# An antibody Fv against a Bacillales sporulation protein

A loop leucine of the target, a sporulation protein from Bacillales, lies between the antibody's heavy chain (HC) and light chain (LC), touched by both. Asparagines flank it, and nearby strands offer hydrophobic and charged side chains. Every structure and outcome here is computed, and none is measured.

Target sequence: MMLLKYALKMGIGLIKAKIIFEKNAFEPGDIIEGRLELTGGMVPLKVKRYDIDLVDYNISNLNESIINSHSVICSFVLNAIERKEVPFRLDIPEQIGSKNYMAAARILLENDQVLTAESLLQITVKE

Starting Fv: VH: EVKLDETGGGLVQPGRPMKLSCVASGFEFSIRHINWVRQSPEKGLEWVAQINIKQNNYETYYSDSVKGRFTISRDDSKSSVYLQMNNLRAEDMGIYYCTSVTIFDSYWGQGTLVTVSA VL: DVVMTQTPLSLPVSLGDQASISCRSSQSLLNKNGNNFAHWYLQKPGQSPKLLIYKASYRFSGVPDRFSGSGSGTDFTLKISRVEAEDLGVYFCSQSVKKPYTFGGGTKLEIK

Predicted starting complex, target first:
């Protein structure tokens, strides 16, 4: 029993999410196309929802703003050690300055755990 | 599992230096700004310093009470942040936390105690 | 510096009571985009602070819906609709509209 609980905890700790972009530099008005890569742990877990947010990350400490989101309510199972990719698309507003932005993913699992992934983006305004 | 692990606290005499370290794991350290926040019975919670990410030139910020005496630094290859504290005073006494807080995640270490006593 | 003033300093309650904690800032926490950068934390004994409410009214992930925040500008309130034993501890408000980031002095929620 104690070894099984430890193994399940280790399996949950091995569940991973990664944000993959086609490119890493963008301009205002561009469309960010990417994939959310999920890697299962040691046990199957159902994914109930995932969100990928475009976040203004130039002001830190709870001052971040979500600019746009790609959100999916779902009920697919991420099997043990399975690698699964889901595409996402985020629009960059036309009226946005040169800043550091973040793509932030939150994946809600059936056990109410939230898996996260983050990746920086560069948006450059030509003047 | 996310972890921030502060070390380096202890007893120090007034006027002496001390260096705190914080080692991070379980998240992408290099893209997170990091703060030091301290807590004492007398003054409660006080923000001390912040260091930004490489993409923002590792810019640093300090509260007025520590400016000129404390230096925050980071080493992304070691997922570590440091606080060099010079000329320590009694009012610097307290528990020091390294933190990284966004609307998505609130990461706080367990803190390291700094005691300033003659 | 933005001064954050909390009241009361101590709030004795019975389990199941409603609790209300006030925070007042010396400057407006409202930015040009309509966001209030006031936040609420709970610190239980022996633990670091944990975020409860951000931007005045948004519950942080995993926070029960019995916690609610309200207010704008300089006056902010945290309410707990039915206090449970796990809610006991010290509550802090904070602001992040400008550096230095500042915290209220705390409100201890404790059993009568």
């Amino acid at each position: 029993m104690m070894l099984l609980k430890y193994a399940l905890k280790m399996g949950i700790g091995l569940i991973k999410a990664k944000i993959i972009f086609e490119k890493n530099a963008f301009e205002p008005g561009d469309i960010i196309e990417g994939r959310l890569e999920l890697t299962g742990g040691m046990v199957p877990l159902k994914v109930k929802r995932y969100d990928i947010d475009l976040v203004d990350y130039n002001i830190s400490n709870l001052n971040e703003s979500i600019i746009n989101s790609h959100s999916v309510i779902c009920s697919f199972v991420l099997n043990a050690i399975e690698r699964k990719e889901v595409p996402f698309r985020l629009d960059i507003p036309e009226q946005i300055g040169s800043k550091n932005y973040m793509a932030a993913a939150r994946i809600l699992l059936e056990n109410d755990q939230v898996l996260t992934a983050e990746s920086l983006l560069q948006i450059t305004v030509k003047e | 599992e996310v972890k921030l692990d502060e070390t380096g606290g202890g007893l120090v005499q007034p006027g002496r230096p001390m260096k705190l370290s914080c080692v991070a794991s379980g998240f992408e350290f290099s893209i997170r700004h990091i703060n030091w926040v301290r807590q004492s019975p007398e003054k409660g919670l006080e923000w001390v310093a912040q260091i930004n990410i490489k993409q923002n030139n590792y810019e640093t910020y300090y509260s007025d009470s520590v400016k000129g005496r404390f230096t925050i630094s980071r080493d992304d290859s070691k997922s570590s942040v440091y606080l060099q504290m010079n000329n320590l005073r009694a009012e610097d006494m307290g528990i020091y936390y390294c933190t990284s807080v966004t609307i998505f995640d609130s990461y706080w270490g367990q803190g390291t105690l700094v005691t300033v006593s003659a | 510096d933005v001064v954050m003033t909390q009241t009361p300093l101590s709030l004795p309650v019975s389990l199941g009571d409603q609790a209300s904690i006030s925070c007042r800032s010396s400057q407006s926490l409202l930015n040009k985009n309509g966001n209030n950068f006031a936040h609420w934390y709970l610190q239980k004994p022996g633990q670091s602070p944990k975020l409860l409410i951000y931007k005045a009214s948004y519950r942080f992930s995993g926070v029960p819906d019995r916690f609610s925040g309200s207010g704008s500008g300089t006056d902010f309130t945290l309410k707990i609709s039915r206090v449970e034993a796990e809610d006991l501890g010290v509550y802090f408000c904070s602001q992040s509209v400008k550096k230095p980031y500042t915290f209220g002095g705390g409100t201890k929620l404790e059993i009568k």

Numbering runs sequentially along each chain, without an antibody scheme. Each mutant is built from and compared with the baseline, the best design so far.

## Around the target's Leu62 loop

What happens when HC threonine 102 to glycine is combined with LC phenylalanine 37 to lysine?

The pair is expected to reduce affinity sharply and is dropped. In the baseline, HC Thr102 rests against target Glu64 and LC Phe37 against target Asn63, but the mutant cannot be placed reliably. A looser CDR-H3 or a poorly accommodated charge could be responsible.

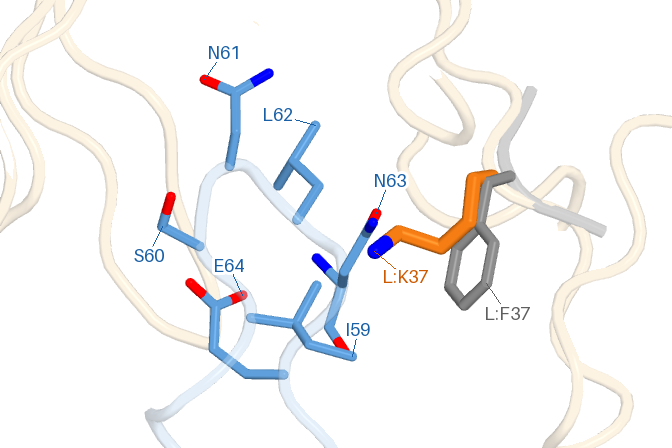
LC phenylalanine 37 to lysine, overlaid on the baseline pose near target Asn61 to Glu64, with the old side chain gray, the new one orange and the target blue. Here and below, any dashes link polar atoms that lie close in one sampled model; the text counts only contacts that most of the models share.

How does LC histidine 39 to tyrosine fare?

Predicted affinity falls steeply, so histidine stays. This CDR-L1 residue touches target Leu62, and with tyrosine no dependable binding mode emerges. The larger ring may crowd the leucine.

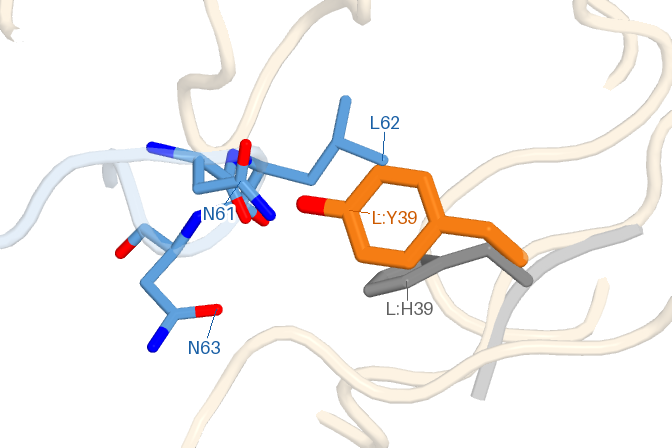
LC histidine 39 to tyrosine, overlaid on the baseline pose beside target Asn61, Leu62 and Asn63.

What does LC lysine 99 to arginine do in CDR-L3?

It is expected to leave affinity about unchanged and is not adopted. Neither side chain makes lasting contact with the target, and the charge is conserved.

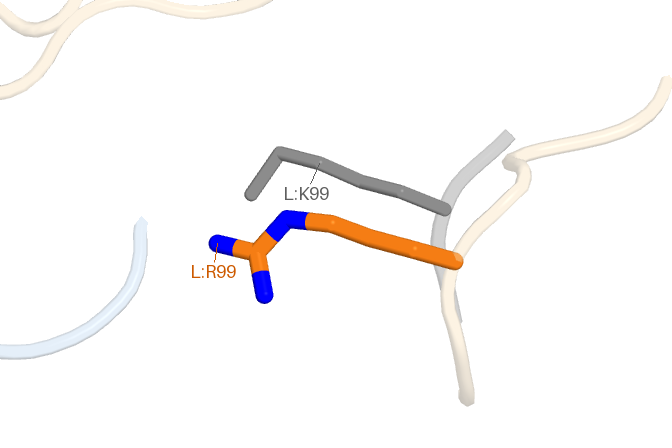
LC lysine 99 to arginine, with no target residue near enough to draw.

## The target's strands and adjoining loop

What follows from HC glutamine 55 to asparagine in CDR-H2?

This mutation is expected to reduce affinity greatly, and the baseline stands. HC Gln55 lies against target Leu120, whereas the mutant's placement is uncertain. An amide one methylene shorter may fail to reach, though that hardly explains so large an effect.

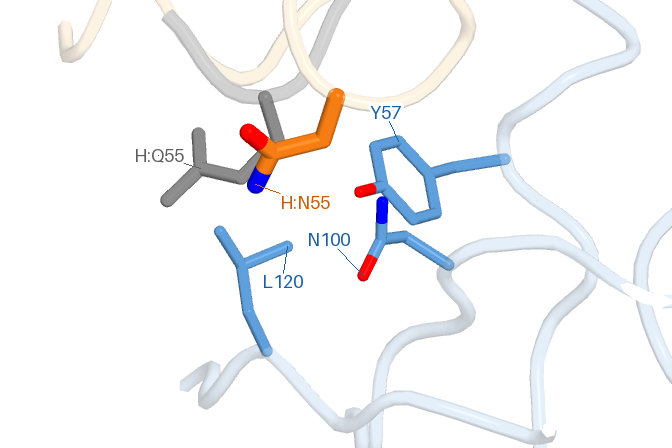
HC glutamine 55 to asparagine, with target Tyr57, Asn100 and Leu120.

What about LC tyrosine 54 to asparagine together with LC serine 96 to arginine?

A large loss of affinity is predicted, and neither mutation is kept. Framework LC Tyr54 covers target Leu62, while LC Ser96 in CDR-L3 hydrogen-bonds to target Asn63 and the backbone of target Asn61. The mutant yields no trustworthy complex, and the loss of the ring cannot be separated from the arrival of the arginine.

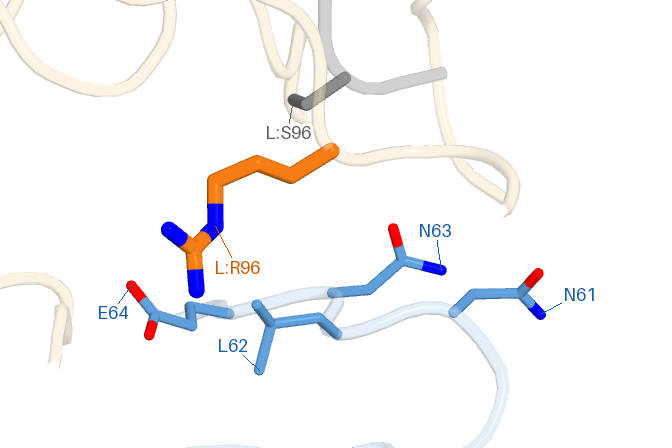
LC serine 96 to arginine, with target Asn61 to Glu64.

How does CDR-H3 respond to HC aspartate 105 to serine?

The mutation is expected to enhance affinity and joins the baseline. Aspartate holds a negative charge close to target Glu118, whereas serine hydrogen-bonds to that glutamate. The gain plausibly comes from exchanging repulsion for a small, neutral donor.

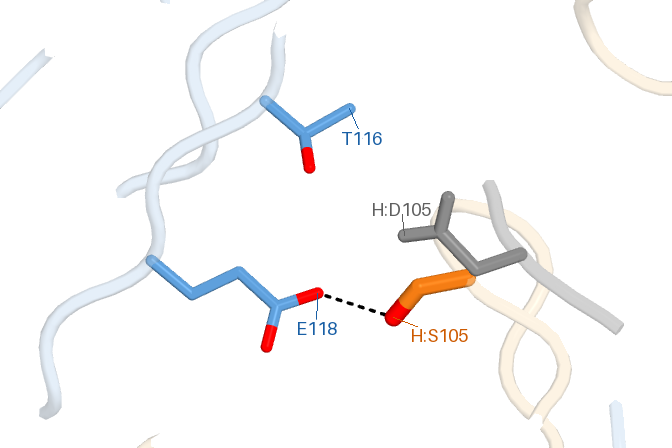
HC aspartate 105 to serine, with target Thr116 and Glu118.

## The LC beside target Asn61 and Asn63

What is the effect of LC serine 96 to histidine?

Modelled affinity holds roughly level, so serine remains. Histidine preserves the bond to the target Asn61 backbone, bonds to that side chain too and touches target Leu62, while its own backbone bonds to target Asn63. These additions bring no evident gain, perhaps because burying polar groups has a cost.

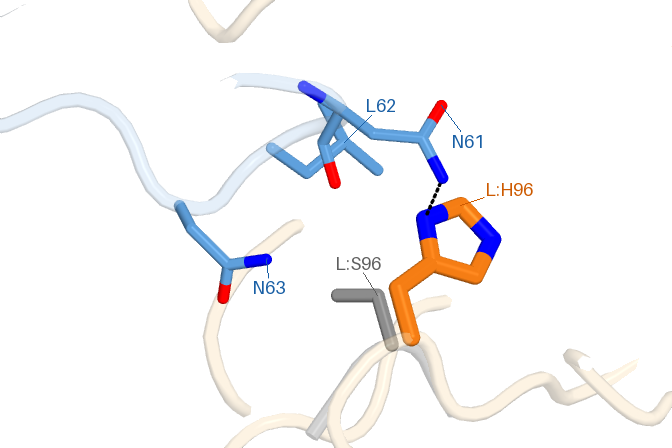
LC serine 96 to histidine, with target Asn61, Leu62 and Asn63.

Where does LC phenylalanine 37 to leucine lead?

Leucine is expected to enhance affinity and is carried forward. It meets target Asn63 as phenylalanine does, but hydrogen bonds appear elsewhere: LC Asn31 to target Asn63, and HC Gln50 to target Ser60 and Asn61. A smaller hydrophobic group may let the target loop settle against these partners.

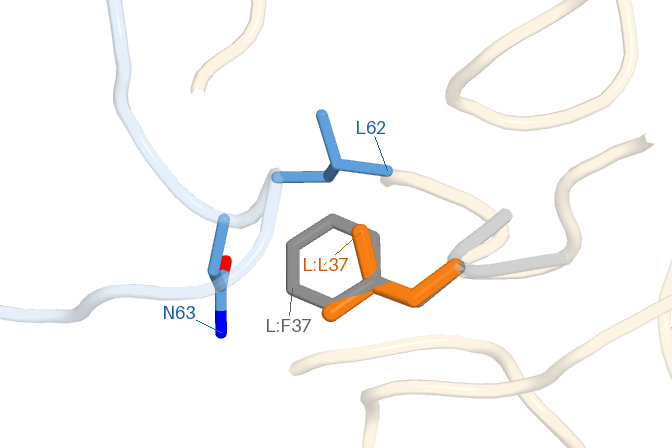
LC phenylalanine 37 to leucine, with target Leu62 and Asn63.

What does LC serine 96 to arginine do alone?

It is expected to reduce affinity and is set aside. Arginine still touches target Asn61 but gives up the bond to its backbone. HC Asn35 also loses its bond to that asparagine, and HC His33 parts from target Tyr57. Since histidine is tolerated, arginine's length or charge probably disturbs the loop.

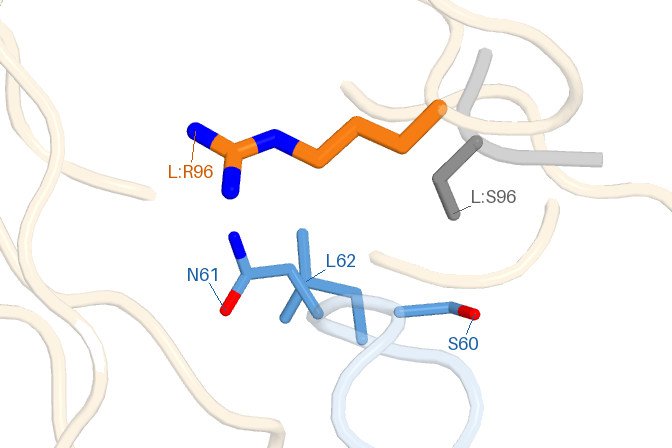
LC serine 96 to arginine, with target Ser60, Asn61 and Leu62.

## CDR-H1 over target Glu118

How much does HC isoleucine 31 to valine matter?

Little change in affinity is predicted, and isoleucine is retained. The backbone bond to target Tyr57 and the contact with target Leu120 survive, while other packing shifts from target Glu118 and Ser119 to Met102. Either branched side chain seems adequate.

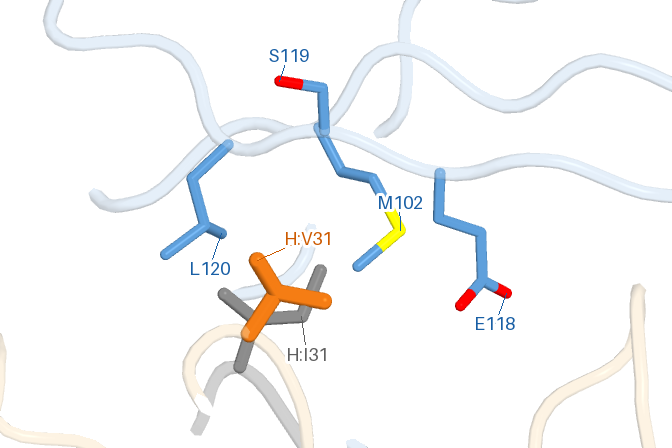
HC isoleucine 31 to valine, with target Met102, Glu118, Ser119 and Leu120.

And HC arginine 32 to tryptophan?

This mutant is expected to reduce affinity severely, so arginine stays. The indole lies against target Tyr57, Met102 and Glu118, but the salt bridge to that glutamate disappears. So do HC His33's packing with target Tyr57 and HC Gln50's bond to target Ser60. Aromatic surface appears a poor substitute for the charge pair.

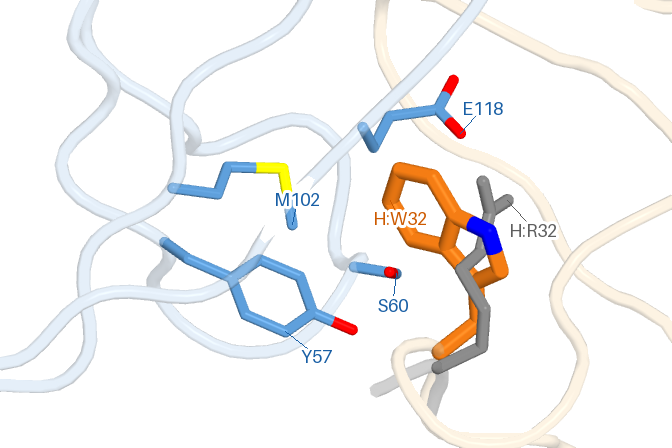
HC arginine 32 to tryptophan, with target Tyr57, Ser60, Met102 and Glu118.

## From target Asn61 across the strands

What comes of LC serine 96 to threonine?

Expected affinity is much the same, and the baseline keeps serine. Threonine, also small and hydroxyl-bearing, reproduces the contacts with target Asn61. HC Gln50 loses its bond to target Ser60 at no apparent cost.

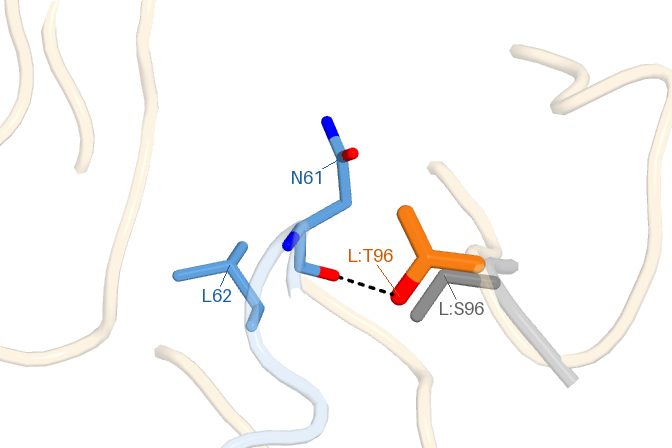
LC serine 96 to threonine, with target Asn61 and Leu62.

How do HC glutamine 50 to asparagine and HC phenylalanine 104 to tyrosine perform together?

They are expected to enhance affinity, and both enter the baseline. In CDR-H2, HC Asn50 only grazes target Asn61, giving up glutamine's bonds to it and to target Ser60. In CDR-H3, HC Tyr104 hydrogen-bonds to target Asp53 and stays over Val55, Ala104 and Arg106 of the target, whose Met102, Thr116 and Glu118 replace Ile66 against the ring.

Nearby, HC Val101 gains a backbone-to-backbone bond with target Asn61, HC Thr102 bonds to target Glu118, and the HC Ile103 backbone bonds to target Arg106. Some contacts lapse, including HC His33's bond to target Tyr57. The new hydroxyl may anchor CDR-H3 on the strands, but neither mutation is tested alone.

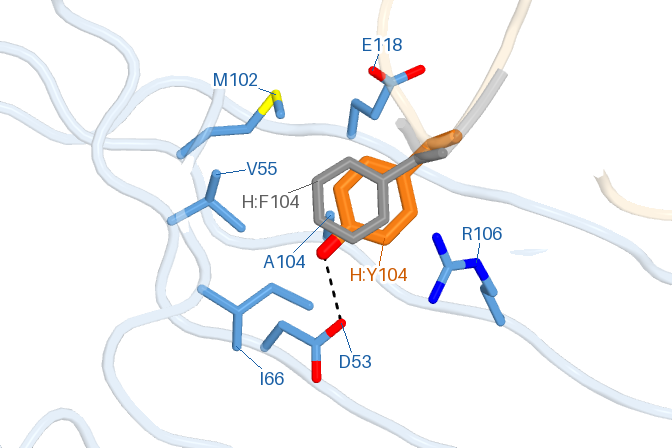
HC phenylalanine 104 to tyrosine, with target Asp53, Val55, Met102, Arg106 and Glu118.

What results from HC arginine 32 to glutamate plus HC asparagine 35 to leucine?

The combination is expected to reduce affinity drastically and is discarded. In the baseline, HC Arg32 pairs with target Glu118 and HC Asn35 bonds to target Asn61, but the mutant finds no convincing orientation. Glutamate would face a like charge and leucine's side chain cannot hydrogen-bond, so either could contribute.

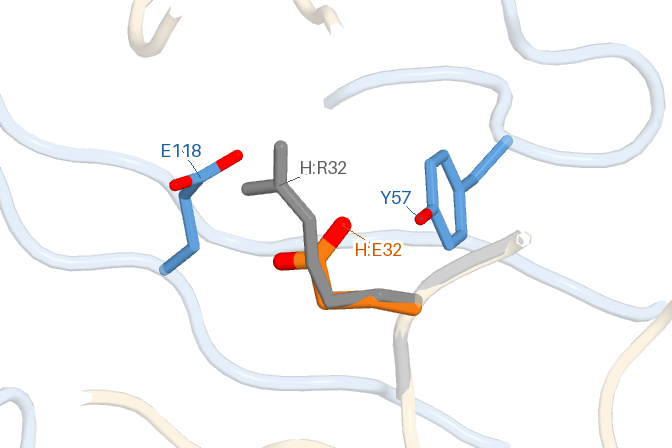
HC arginine 32 to glutamate, overlaid on the baseline pose beside target Tyr57 and Glu118.

## The whole interface

The best design carries HC Asn50, Tyr104 and Ser105 with LC Leu37. It is predicted to bind far better than the starting Fv, and its interface is modelled with confidence.

Final Fv: VH: EVKLDETGGGLVQPGRPMKLSCVASGFEFSIRHINWVRQSPEKGLEWVANINIKQNNYETYYSDSVKGRFTISRDDSKSSVYLQMNNLRAEDMGIYYCTSVTIYSSYWGQGTLVTVSA VL: DVVMTQTPLSLPVSLGDQASISCRSSQSLLNKNGNNLAHWYLQKPGQSPKLLIYKASYRFSGVPDRFSGSGSGTDFTLKISRVEAEDLGVYFCSQSVKKPYTFGGGTKLEIK

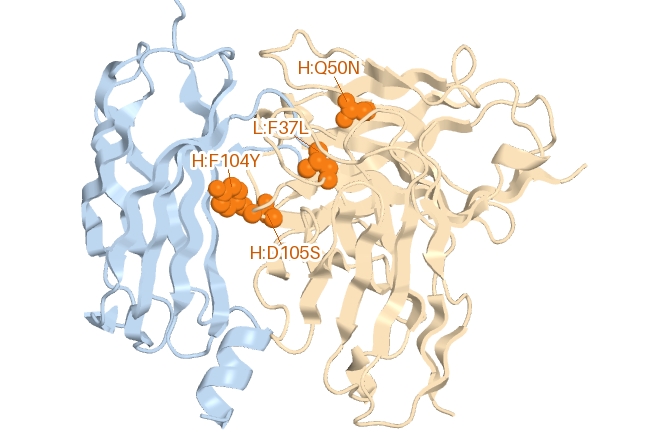
The final complex, with the target pale blue, the binder pale orange and the mutated side chains as orange spheres.

On the strands, the predictions favor meeting target Glu118 with a positive charge at HC 32 and a small neutral donor at HC 105. They favor tyrosine at HC 104, reaching target Asp53, at least alongside HC Asn50. Beside target Leu120, they prefer glutamine at HC 55 and accept isoleucine or valine at HC 31.

Along the target loop, they favor histidine at LC 39 against Leu62, leucine at LC 37 against Asn63, and serine, threonine or histidine at LC 96 to bond with the Asn61 backbone. They argue against acids near target Glu118, tryptophan at HC 32, asparagine at HC 55, tyrosine at LC 39 and arginine at LC 96. HC Asn35, HC Thr102 and LC Tyr54 also seem worth preserving, though each is changed only as part of a pair.